Biochemist: This site on UmuD, an SOS mutagenesis protein from Acetobacter, mixes aromatic and aliphatic side chains with acidic and basic ones. How does an antibody Fv cover the greasy parts without stranding the charges?

The target sequence is MTTGYAGDRTTGFASPASDAIEGPIDLSEVLSLSKPNRYPVRVSGTSFSSRGVMNGDVLIADTVGAPASGRLVIASVSGQIILAELRNDHGRWLLISGDGSSQPLYVDPAKDVEIWGTVTALVRTEV

The starting Fv is VH: QVQLVESGGGLVKPGGSLRLSCAASGFSLSGRNMTWIRQAPGQGLEWVSYIHAVVGNTYYADSVKGRFTISRDNAKNSLFLQMNSLRVEDTAVYYCARAFFAQVISVWGQGTTVTVSS VL: DIQMTQSPSSLSASVGDRVTITCRASQSIGYDLNWYQQKPGKAPKLLIYAASYLYSGVPSRFSGSGSGTDFTLTISSLQPEDFATYYCQQGYDVLRVTFGQGTRLEIK

This is the structural model for those sequences.
Amino acid sequence: MTTGYAGDRTTGFASPASDAIEGPIDLSEVLSLSKPNRYPVRVSGTSFSSRGVMNGDVLIADTVGAPASGRLVIASVSGQIILAELRNDHGRWLLISGDGSSQPLYVDPAKDVEIWGTVTALVRTEV
Amino acid sequence: QVQLVESGGGLVKPGGSLRLSCAASGFSLSGRNMTWIRQAPGQGLEWVSYIHAVVGNTYYADSVKGRFTISRDNAKNSLFLQMNSLRVEDTAVYYCARAFFAQVISVWGQGTTVTVSS
Amino acid sequence: DIQMTQSPSSLSASVGDRVTITCRASQSIGYDLNWYQQKPGKAPKLLIYAASYLYSGVPSRFSGSGSGTDFTLTISSLQPEDFATYYCQQGYDVLRVTFGQGTRLEIK
Repeated sequence: MTTGYAGDRTTGFASPASDAIEGPIDLSEVLSLSKPNRYPVRVSGTSFSSRGVMNGDVLIADTVGAPASGRLVIASVSGQIILAELRNDHGRWLLISGDGSSQPLYVDPAKDVEIWGTVTALVRTEV
Repeated sequence: QVQLVESGGGLVKPGGSLRLSCAASGFSLSGRNMTWIRQAPGQGLEWVSYIHAVVGNTYYADSVKGRFTISRDNAKNSLFLQMNSLRVEDTAVYYCARAFFAQVISVWGQGTTVTVSS
Repeated sequence: DIQMTQSPSSLSASVGDRVTITCRASQSIGYDLNWYQQKPGKAPKLLIYAASYLYSGVPSRFSGSGSGTDFTLTISSLQPEDFATYYCQQGYDVLRVTFGQGTRLEIK
């Protein structure tokens, strides 16, 4: 069997003192948008600005992935959709506001508090 | 006051079809995960199908995949299970239920009986 | 699939007894273990979620414990209305939910 090295050494512009711009990027692949469990959500509000999440951002949520402490999640509180930080408290999940403006809420089926999905990516279209 | 009521069960021959309905009252199905769970006579509980609240993704147990279809109609506040190519082993009481995170199943209907027999 | 094995399959007990039912998962499921009670001819009812948290309206004589693979449901002082079948259920794999085979608790 033939094995050959076909090298195409293209000389690109390189500058050690400047930011590099990567070549073509497939955004659908980077964001895993082809996976059936990915759901985009637009941010309204600024409660997570300390984590770099801004009003108008698009978050990509994984609707089936296992949650972990410290992750951002999309949650439902009596049908109202919110963004929250997740913390594990001895097997029970706690929803934390990004700005400390409200008391933490436990995920609780009796009070209609639950998680829809875990945030996996952020897309900002205006900088 | 929260209630789920199943209907559409009955006697059907192998290879036949049935459509189960589940009417919700006291809460809106919109924005809530829903599931079907069944129990064969004298047997334990078996998860059948799940539909995600917002995205509408559907999931099925291997034993029913390709034959059953879960769906919802938010305007009618109703959940459905279309059952095709029915087999004798599909004989069970079918429960409609509301599933919370980590598949905590806190609200159950009373069940509807499906009998698949020649 | 995650297999859930309950023990015992059945037991007899008297009113006032302390009853313990165990559930073992075939792999670690963290705290994602729920307990249900079912009486003949009735739908199941949620008792315990997240291994140890009592669902609203459930009497305090019910308690749950455990994590990982080994879980326990305890009834501290059995009442006449507690004679039923009990099921554990893992919610760790939300795409392939499984139940234990059940434990039938009968009056002695």

Structural biologist: We can compare substitutions, remembering that every structure and binding outcome here is predicted rather than measured. Numbering is sequential along each chain, not by an antibody convention. I label antibody residues heavy-chain or light-chain, and the rest belong to the target.

Biochemist: What happens with light-chain Y31H/Y49H?

Structural biologist: Light-chain Tyr31, in CDR-L1, rests against His90 and Gly91, while light-chain Tyr49, in the framework, hydrogen-bonds to Arg92 and lies against Pro109. The design ranks far lower than the start, with no reliable binding mode. The smaller, more polar rings may cover these loops poorly, though either substitution could be responsible.

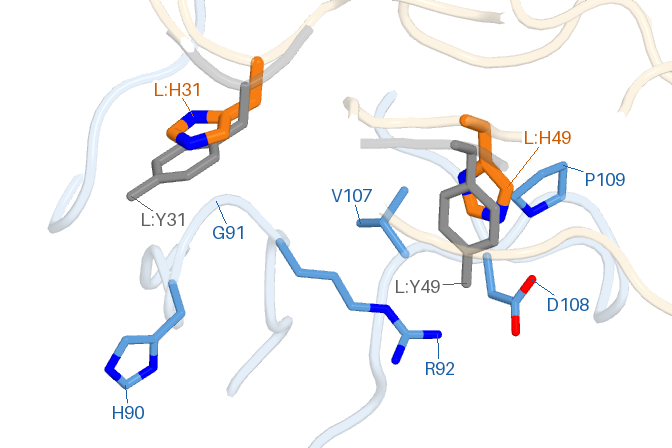
Light-chain Y31H/Y49H near His90, Gly91, Arg92 and Pro109, with old side chains gray, new ones orange and target residues blue. Each close-up shows one of several predicted models, with close polar atoms joined by dashes; a bond that most other predictions lack is treated as absent in the text.

Biochemist: And heavy-chain V55K with light-chain Y49W?

Structural biologist: Heavy-chain Val55, in CDR-H2, touches Tyr39, and light-chain Tyr49 spans Arg92 and Pro109. This pair is predicted to impair binding severely, leaving the placement uncertain. Lysine brings charge to a hydrophobic contact, and tryptophan may be too bulky.

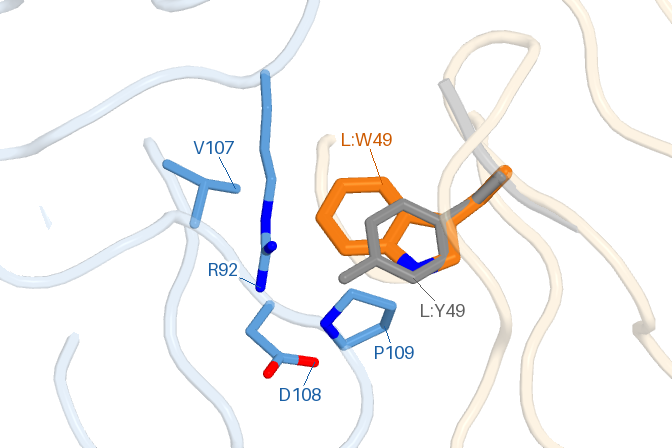
Light-chain Y49W, overlaid on the earlier pose, beside Arg92 and Pro109.

Biochemist: What about heavy-chain R32H/F100W?

Structural biologist: Heavy-chain Arg32, in CDR-H1, forms a salt bridge with Asp112, and heavy-chain Phe100, in CDR-H3, lies against Pro109 and Glu114. The design ranks much lower and yields no dependable complex. Mostly neutral histidine is probably a poor partner for aspartate, and the larger indole may crowd the site.

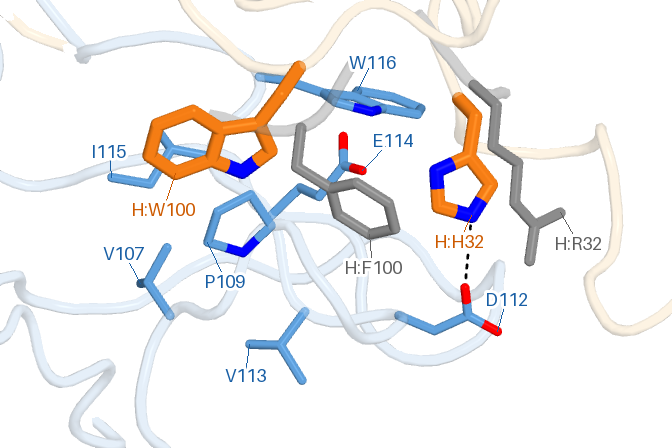
Heavy-chain R32H/F100W around Pro109, Asp112 and Glu114.

Biochemist: How does light-chain Y55K fare alone?

Structural biologist: Light-chain Tyr55, in CDR-L2, covers Pro109 and Ala110. Replacing it is predicted to impair binding greatly, and no trustworthy pose emerges. Aromatic faces sit well against proline rings, which a flexible, charged lysine probably cannot imitate.

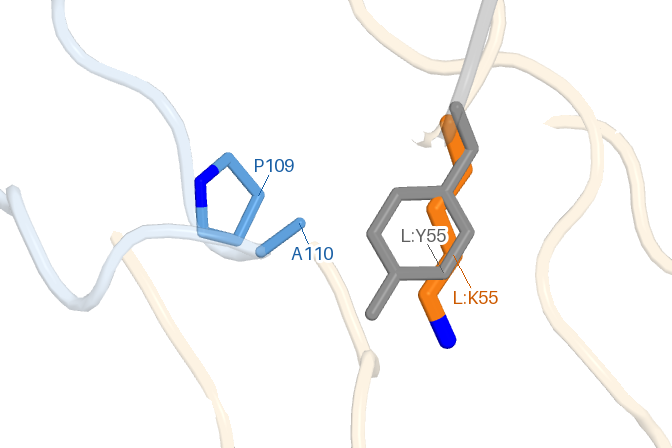
Light-chain Y55K beside Pro109 and Ala110.

Biochemist: Suppose we combine heavy-chain R32K with light-chain Y31S?

Structural biologist: The arginine pairs with Asp112, and the tyrosine meets His90 and Gly91. This ranks far lower, without a settled orientation, so the start remains the best design so far. Lysine keeps the charge while serine discards a whole ring, making serine the likelier culprit, although that is unproven.

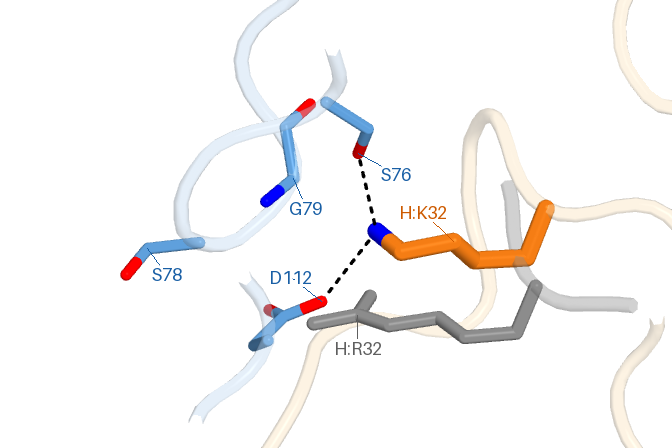
Heavy-chain R32K near Ser78, Gly79 and Asp112.

Biochemist: What does heavy-chain V55F/N57A do?

Structural biologist: In CDR-H2, the valine touches Tyr39, and the asparagine hydrogen-bonds to Asn37 and the Pro36 backbone. The pair is predicted to improve binding and becomes the best design so far. Heavy-chain Phe55 reaches Tyr39, Val41 and Thr63, and heavy-chain Ala57 also meets Tyr39, while heavy-chain Val54 loses it. Broader hydrophobic coverage plausibly outweighs the lost hydrogen bonds, but neither substitution earns separate credit.

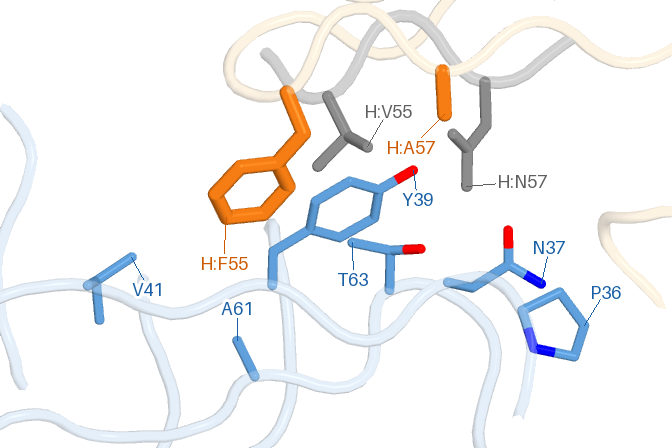
Heavy-chain V55F/N57A among Asn37, Tyr39, Val41 and Thr63.

Biochemist: Building on that, what about heavy-chain F55L with light-chain Y53H?

Structural biologist: The phenylalanine covers Tyr39, Val41 and Thr63. Light-chain Tyr53, in CDR-L2, hydrogen-bonds to the Asp89 and His90 backbones and leans on Arg92. The design ranks much lower. The leucine retains only Tyr39, the histidine just grazes Gly91, and heavy-chain Tyr59 loses Asn37. Both replacements may lack the necessary reach.

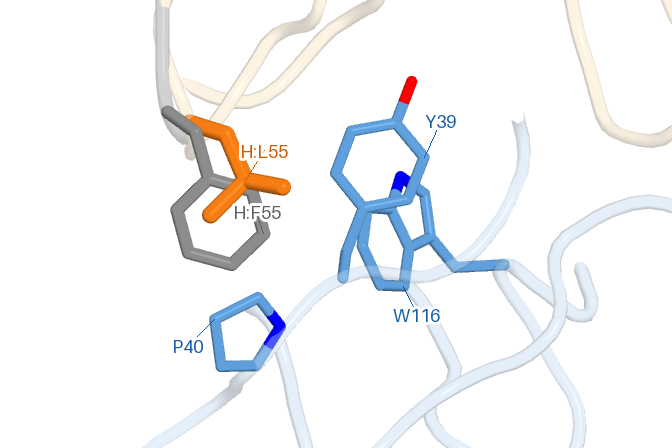
Heavy-chain F55L near Tyr39 and Trp116, with the previous binder overlaid on the new pose.

Biochemist: And heavy-chain R32S with light-chain L95F?

Structural biologist: The arginine pairs with Asp112, and light-chain Leu95, in CDR-L3, touches Val64. Together they are predicted to impair binding sharply, with no credible docking. Serine cannot make the salt bridge, and phenylalanine might fit badly against Val64.

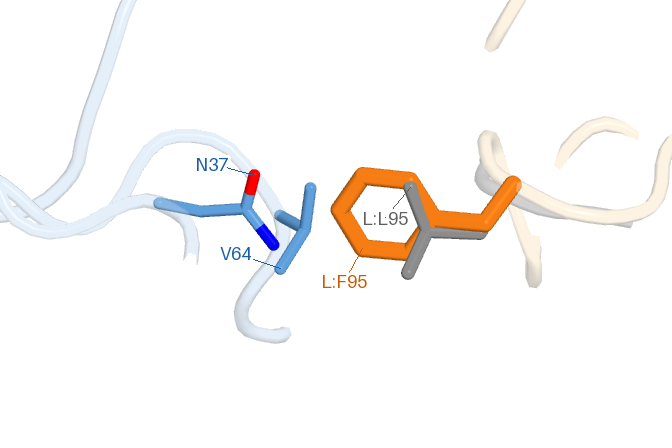
Light-chain L95F, overlaid on the earlier pose, near Asn37 and Val64.

Biochemist: Where does heavy-chain G31W/R98Y land?

Structural biologist: Heavy-chain Gly31, in CDR-H1, now only brushes Trp116, and heavy-chain Arg98, in CDR-H3, forms a salt bridge with Asp112. The design ranks lower. The tryptophan contacts Ser78, Gly79, Asp112 and Trp116, and the tyrosine hydrogen-bonds to Glu114. However, the salt bridge disappears, as does a backbone hydrogen bond from heavy-chain Phe101 to Glu114. Extra packing apparently fails to compensate.

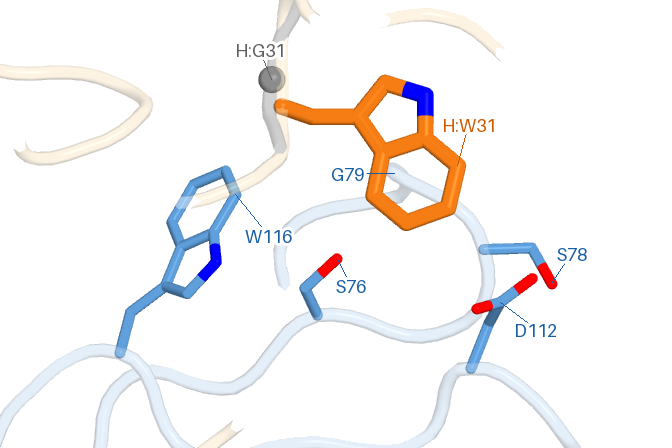
Heavy-chain G31W among Ser78, Gly79, Asp112 and Trp116.

Biochemist: What about heavy-chain R32N by itself?

Structural biologist: It replaces the arginine paired with Asp112 and is predicted to impair binding. The shorter, neutral asparagine keeps no stable target contact. Since nothing else is substituted, this suggests that reach and positive charge matter here.

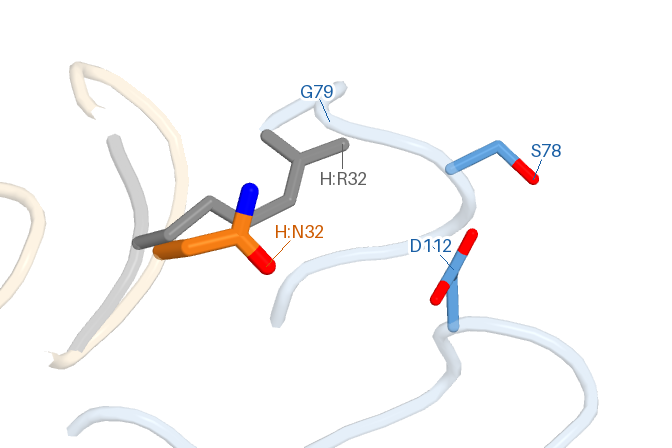
Heavy-chain R32N near Ser78, Gly79 and Asp112.

Biochemist: How about heavy-chain R32K/F100R?

Structural biologist: The arginine pairs with Asp112, and the phenylalanine lies against Pro109, Asp112 and Glu114. This ranks higher and becomes the best design so far. Heavy-chain Lys32 preserves the Asp112 salt bridge and touches Glu114. Heavy-chain Arg100 keeps the Pro109 packing, pairs with Glu114, and hydrogen-bonds to the Pro109, Lys111 and Val113 backbones. Heavy-chain Arg98 also gains a salt bridge with Glu114. Guanidinium seems better suited than a phenyl ring to these carbonyls and carboxylates, though the gain belongs to the pair.

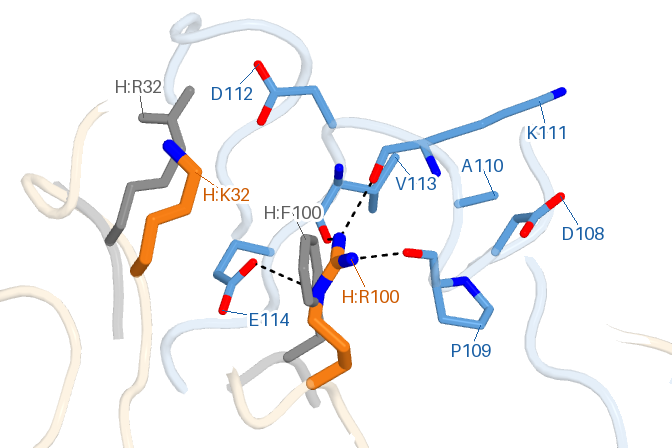
Heavy-chain R32K/F100R along Pro109, Lys111, Asp112, Val113 and Glu114.

Biochemist: From there, what does light-chain Y31F/Y49R do?

Structural biologist: Light-chain Tyr31 now touches Gly91, and light-chain Tyr49 rests on Arg92 and Pro109. The design is predicted to impair binding heavily, and its pose is unresolved. The new arginine could repel Arg92, but the missing hydroxyl on light-chain Phe31 may also matter.

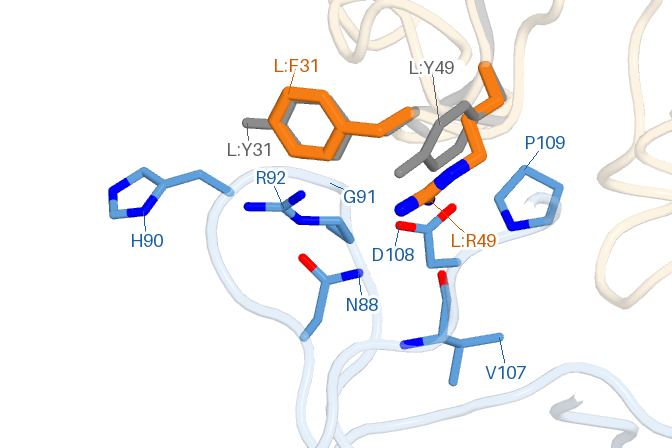
Light-chain Y31F/Y49R, overlaid on the earlier pose, near Gly91, Arg92 and Pro109.

Biochemist: And light-chain Y53R/Y55L?

Structural biologist: Light-chain Tyr53 engages Arg92 and the Asp89 and His90 backbones, while light-chain Tyr55 covers Pro109 and Ala110. This ranks far lower. The arginine loses the hydrogen bonds and puts positive charge beside Arg92, and the leucine keeps only Pro109. Repulsion and thinner packing could both contribute.

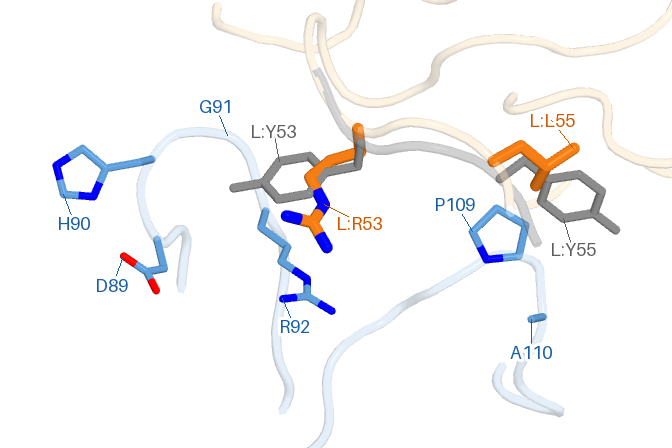
Light-chain Y53R/Y55L beside Asp89, His90, Arg92, Pro109 and Ala110.

Biochemist: What comes of heavy-chain R100T with light-chain Y31S?

Structural biologist: The arginine engages Glu114 and the neighbouring loop backbone, and the tyrosine touches Gly91. The design ranks much lower. The threonine retains only Pro109 packing, the serine scarcely reaches Gly91, and heavy-chain Phe101 shifts from Leu86 and Trp93 toward Thr63, Val64 and Trp116. Losing the polar network probably hurts, though the serine appeared in an earlier steep drop too.

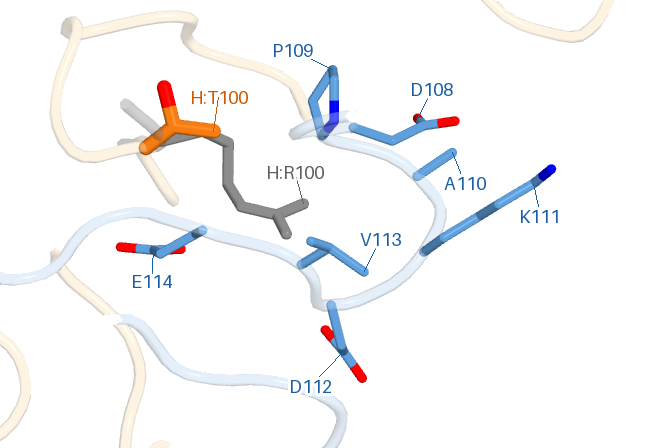
Heavy-chain R100T near Pro109, Lys111, Val113 and Glu114.

Biochemist: What about heavy-chain N33L with light-chain Y49F?

Structural biologist: Heavy-chain Asn33, in CDR-H1, skims Glu114 and Ile115, and the tyrosine rests on Arg92 and Pro109. The pair is predicted to impair binding. Both replacements keep those same contacts, so the contacts do not explain the drop.

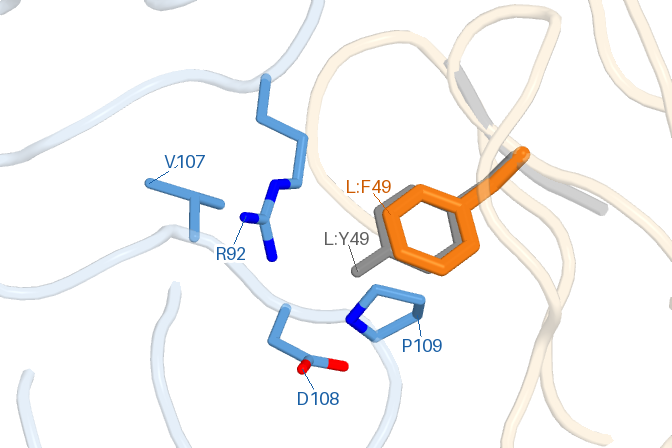
Light-chain Y49F beside Arg92 and Pro109.

Biochemist: How does light-chain D32E compare?

Structural biologist: Light-chain Asp32, in CDR-L1, is only marginally in contact with Trp93. The substitution is predicted to improve binding, giving a new best design so far. The glutamate hydrogen-bonds to Trp93, and light-chain Tyr53 gains packing against His90. An extra methylene probably brings the carboxylate within reach of the indole NH.

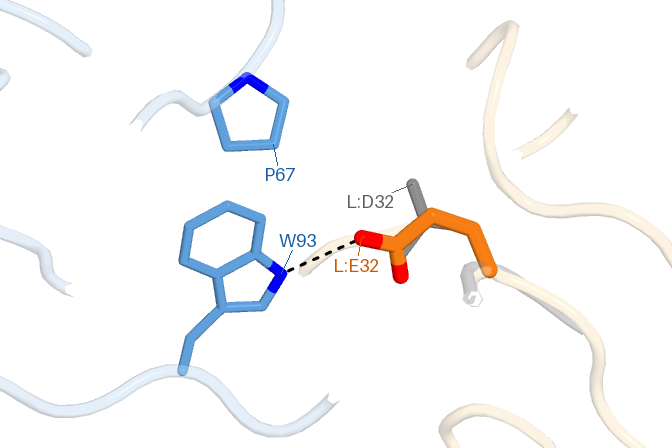
Light-chain D32E near Pro67 and Trp93.

Biochemist: And heavy-chain A53I with light-chain E32W?

Structural biologist: Heavy-chain Ala53, in CDR-H2, sits against Trp116, and the glutamate hydrogen-bonds to Trp93. The design ranks far lower, with no convincing pose. Tryptophan cannot accept that hydrogen bond as a carboxylate does, and either larger side chain may crowd the interface.

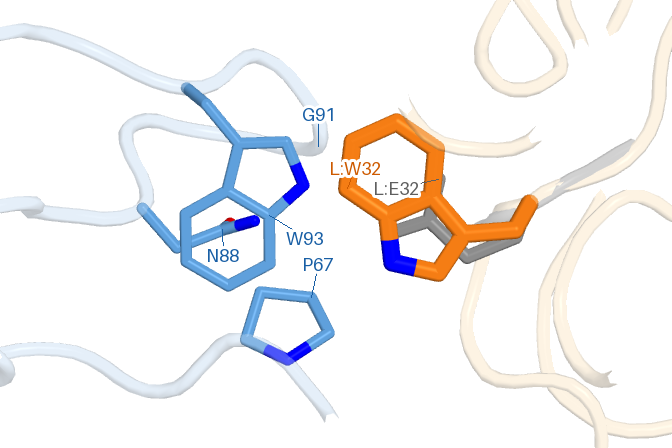
Light-chain E32W, overlaid on the earlier pose, near Pro67, Gly91 and Trp93.

Biochemist: Which design is best overall?

Structural biologist: The one carrying heavy-chain R32K/V55F/N57A/F100R and light-chain D32E. It ranks far higher than the start, and its predicted interface is confident.

Its sequence is VH: QVQLVESGGGLVKPGGSLRLSCAASGFSLSGKNMTWIRQAPGQGLEWVSYIHAVFGATYYADSVKGRFTISRDNAKNSLFLQMNSLRVEDTAVYYCARARFAQVISVWGQGTTVTVSS VL: DIQMTQSPSSLSASVGDRVTITCRASQSIGYELNWYQQKPGKAPKLLIYAASYLYSGVPSRFSGSGSGTDFTLTISSLQPEDFATYYCQQGYDVLRVTFGQGTRLEIK

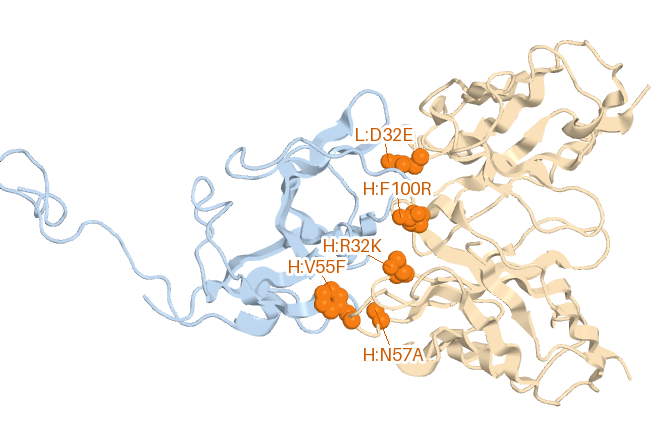
The final complex, with the target pale blue, the binder pale orange and side chains that differ from the start as orange spheres.

Biochemist: So what does this target want from a binder?

Structural biologist: The predictions favor long, positive side chains facing Asp112 and Glu114, supplied by heavy-chain Lys32, Arg98 and Arg100, the last also bonding to the loop backbone. They favor hydrophobic coverage nearby, with heavy-chain Phe55 and the small Ala57 over the Tyr39 patch. Heavy-chain His52 against Trp116 and heavy-chain Phe101 against Trp93 and Ile115 also carry the modelled interface, though neither is varied.

Light-chain Tyr31, Tyr49, Tyr53 and Tyr55 are worth keeping around Gly91, Arg92 and Pro109, and light-chain Glu32 provides an acceptor long enough to reach Trp93. The predictions argue against neutralizing the partners of the acidic patch, placing positive charge beside Arg92, stripping the tyrosine rings, or adding bulk at the expense of polar bonds. The firmest evidence concerns heavy-chain position 32 and light-chain positions 32 and 55, where substitutions appear alone; the rest is inferred from pairs.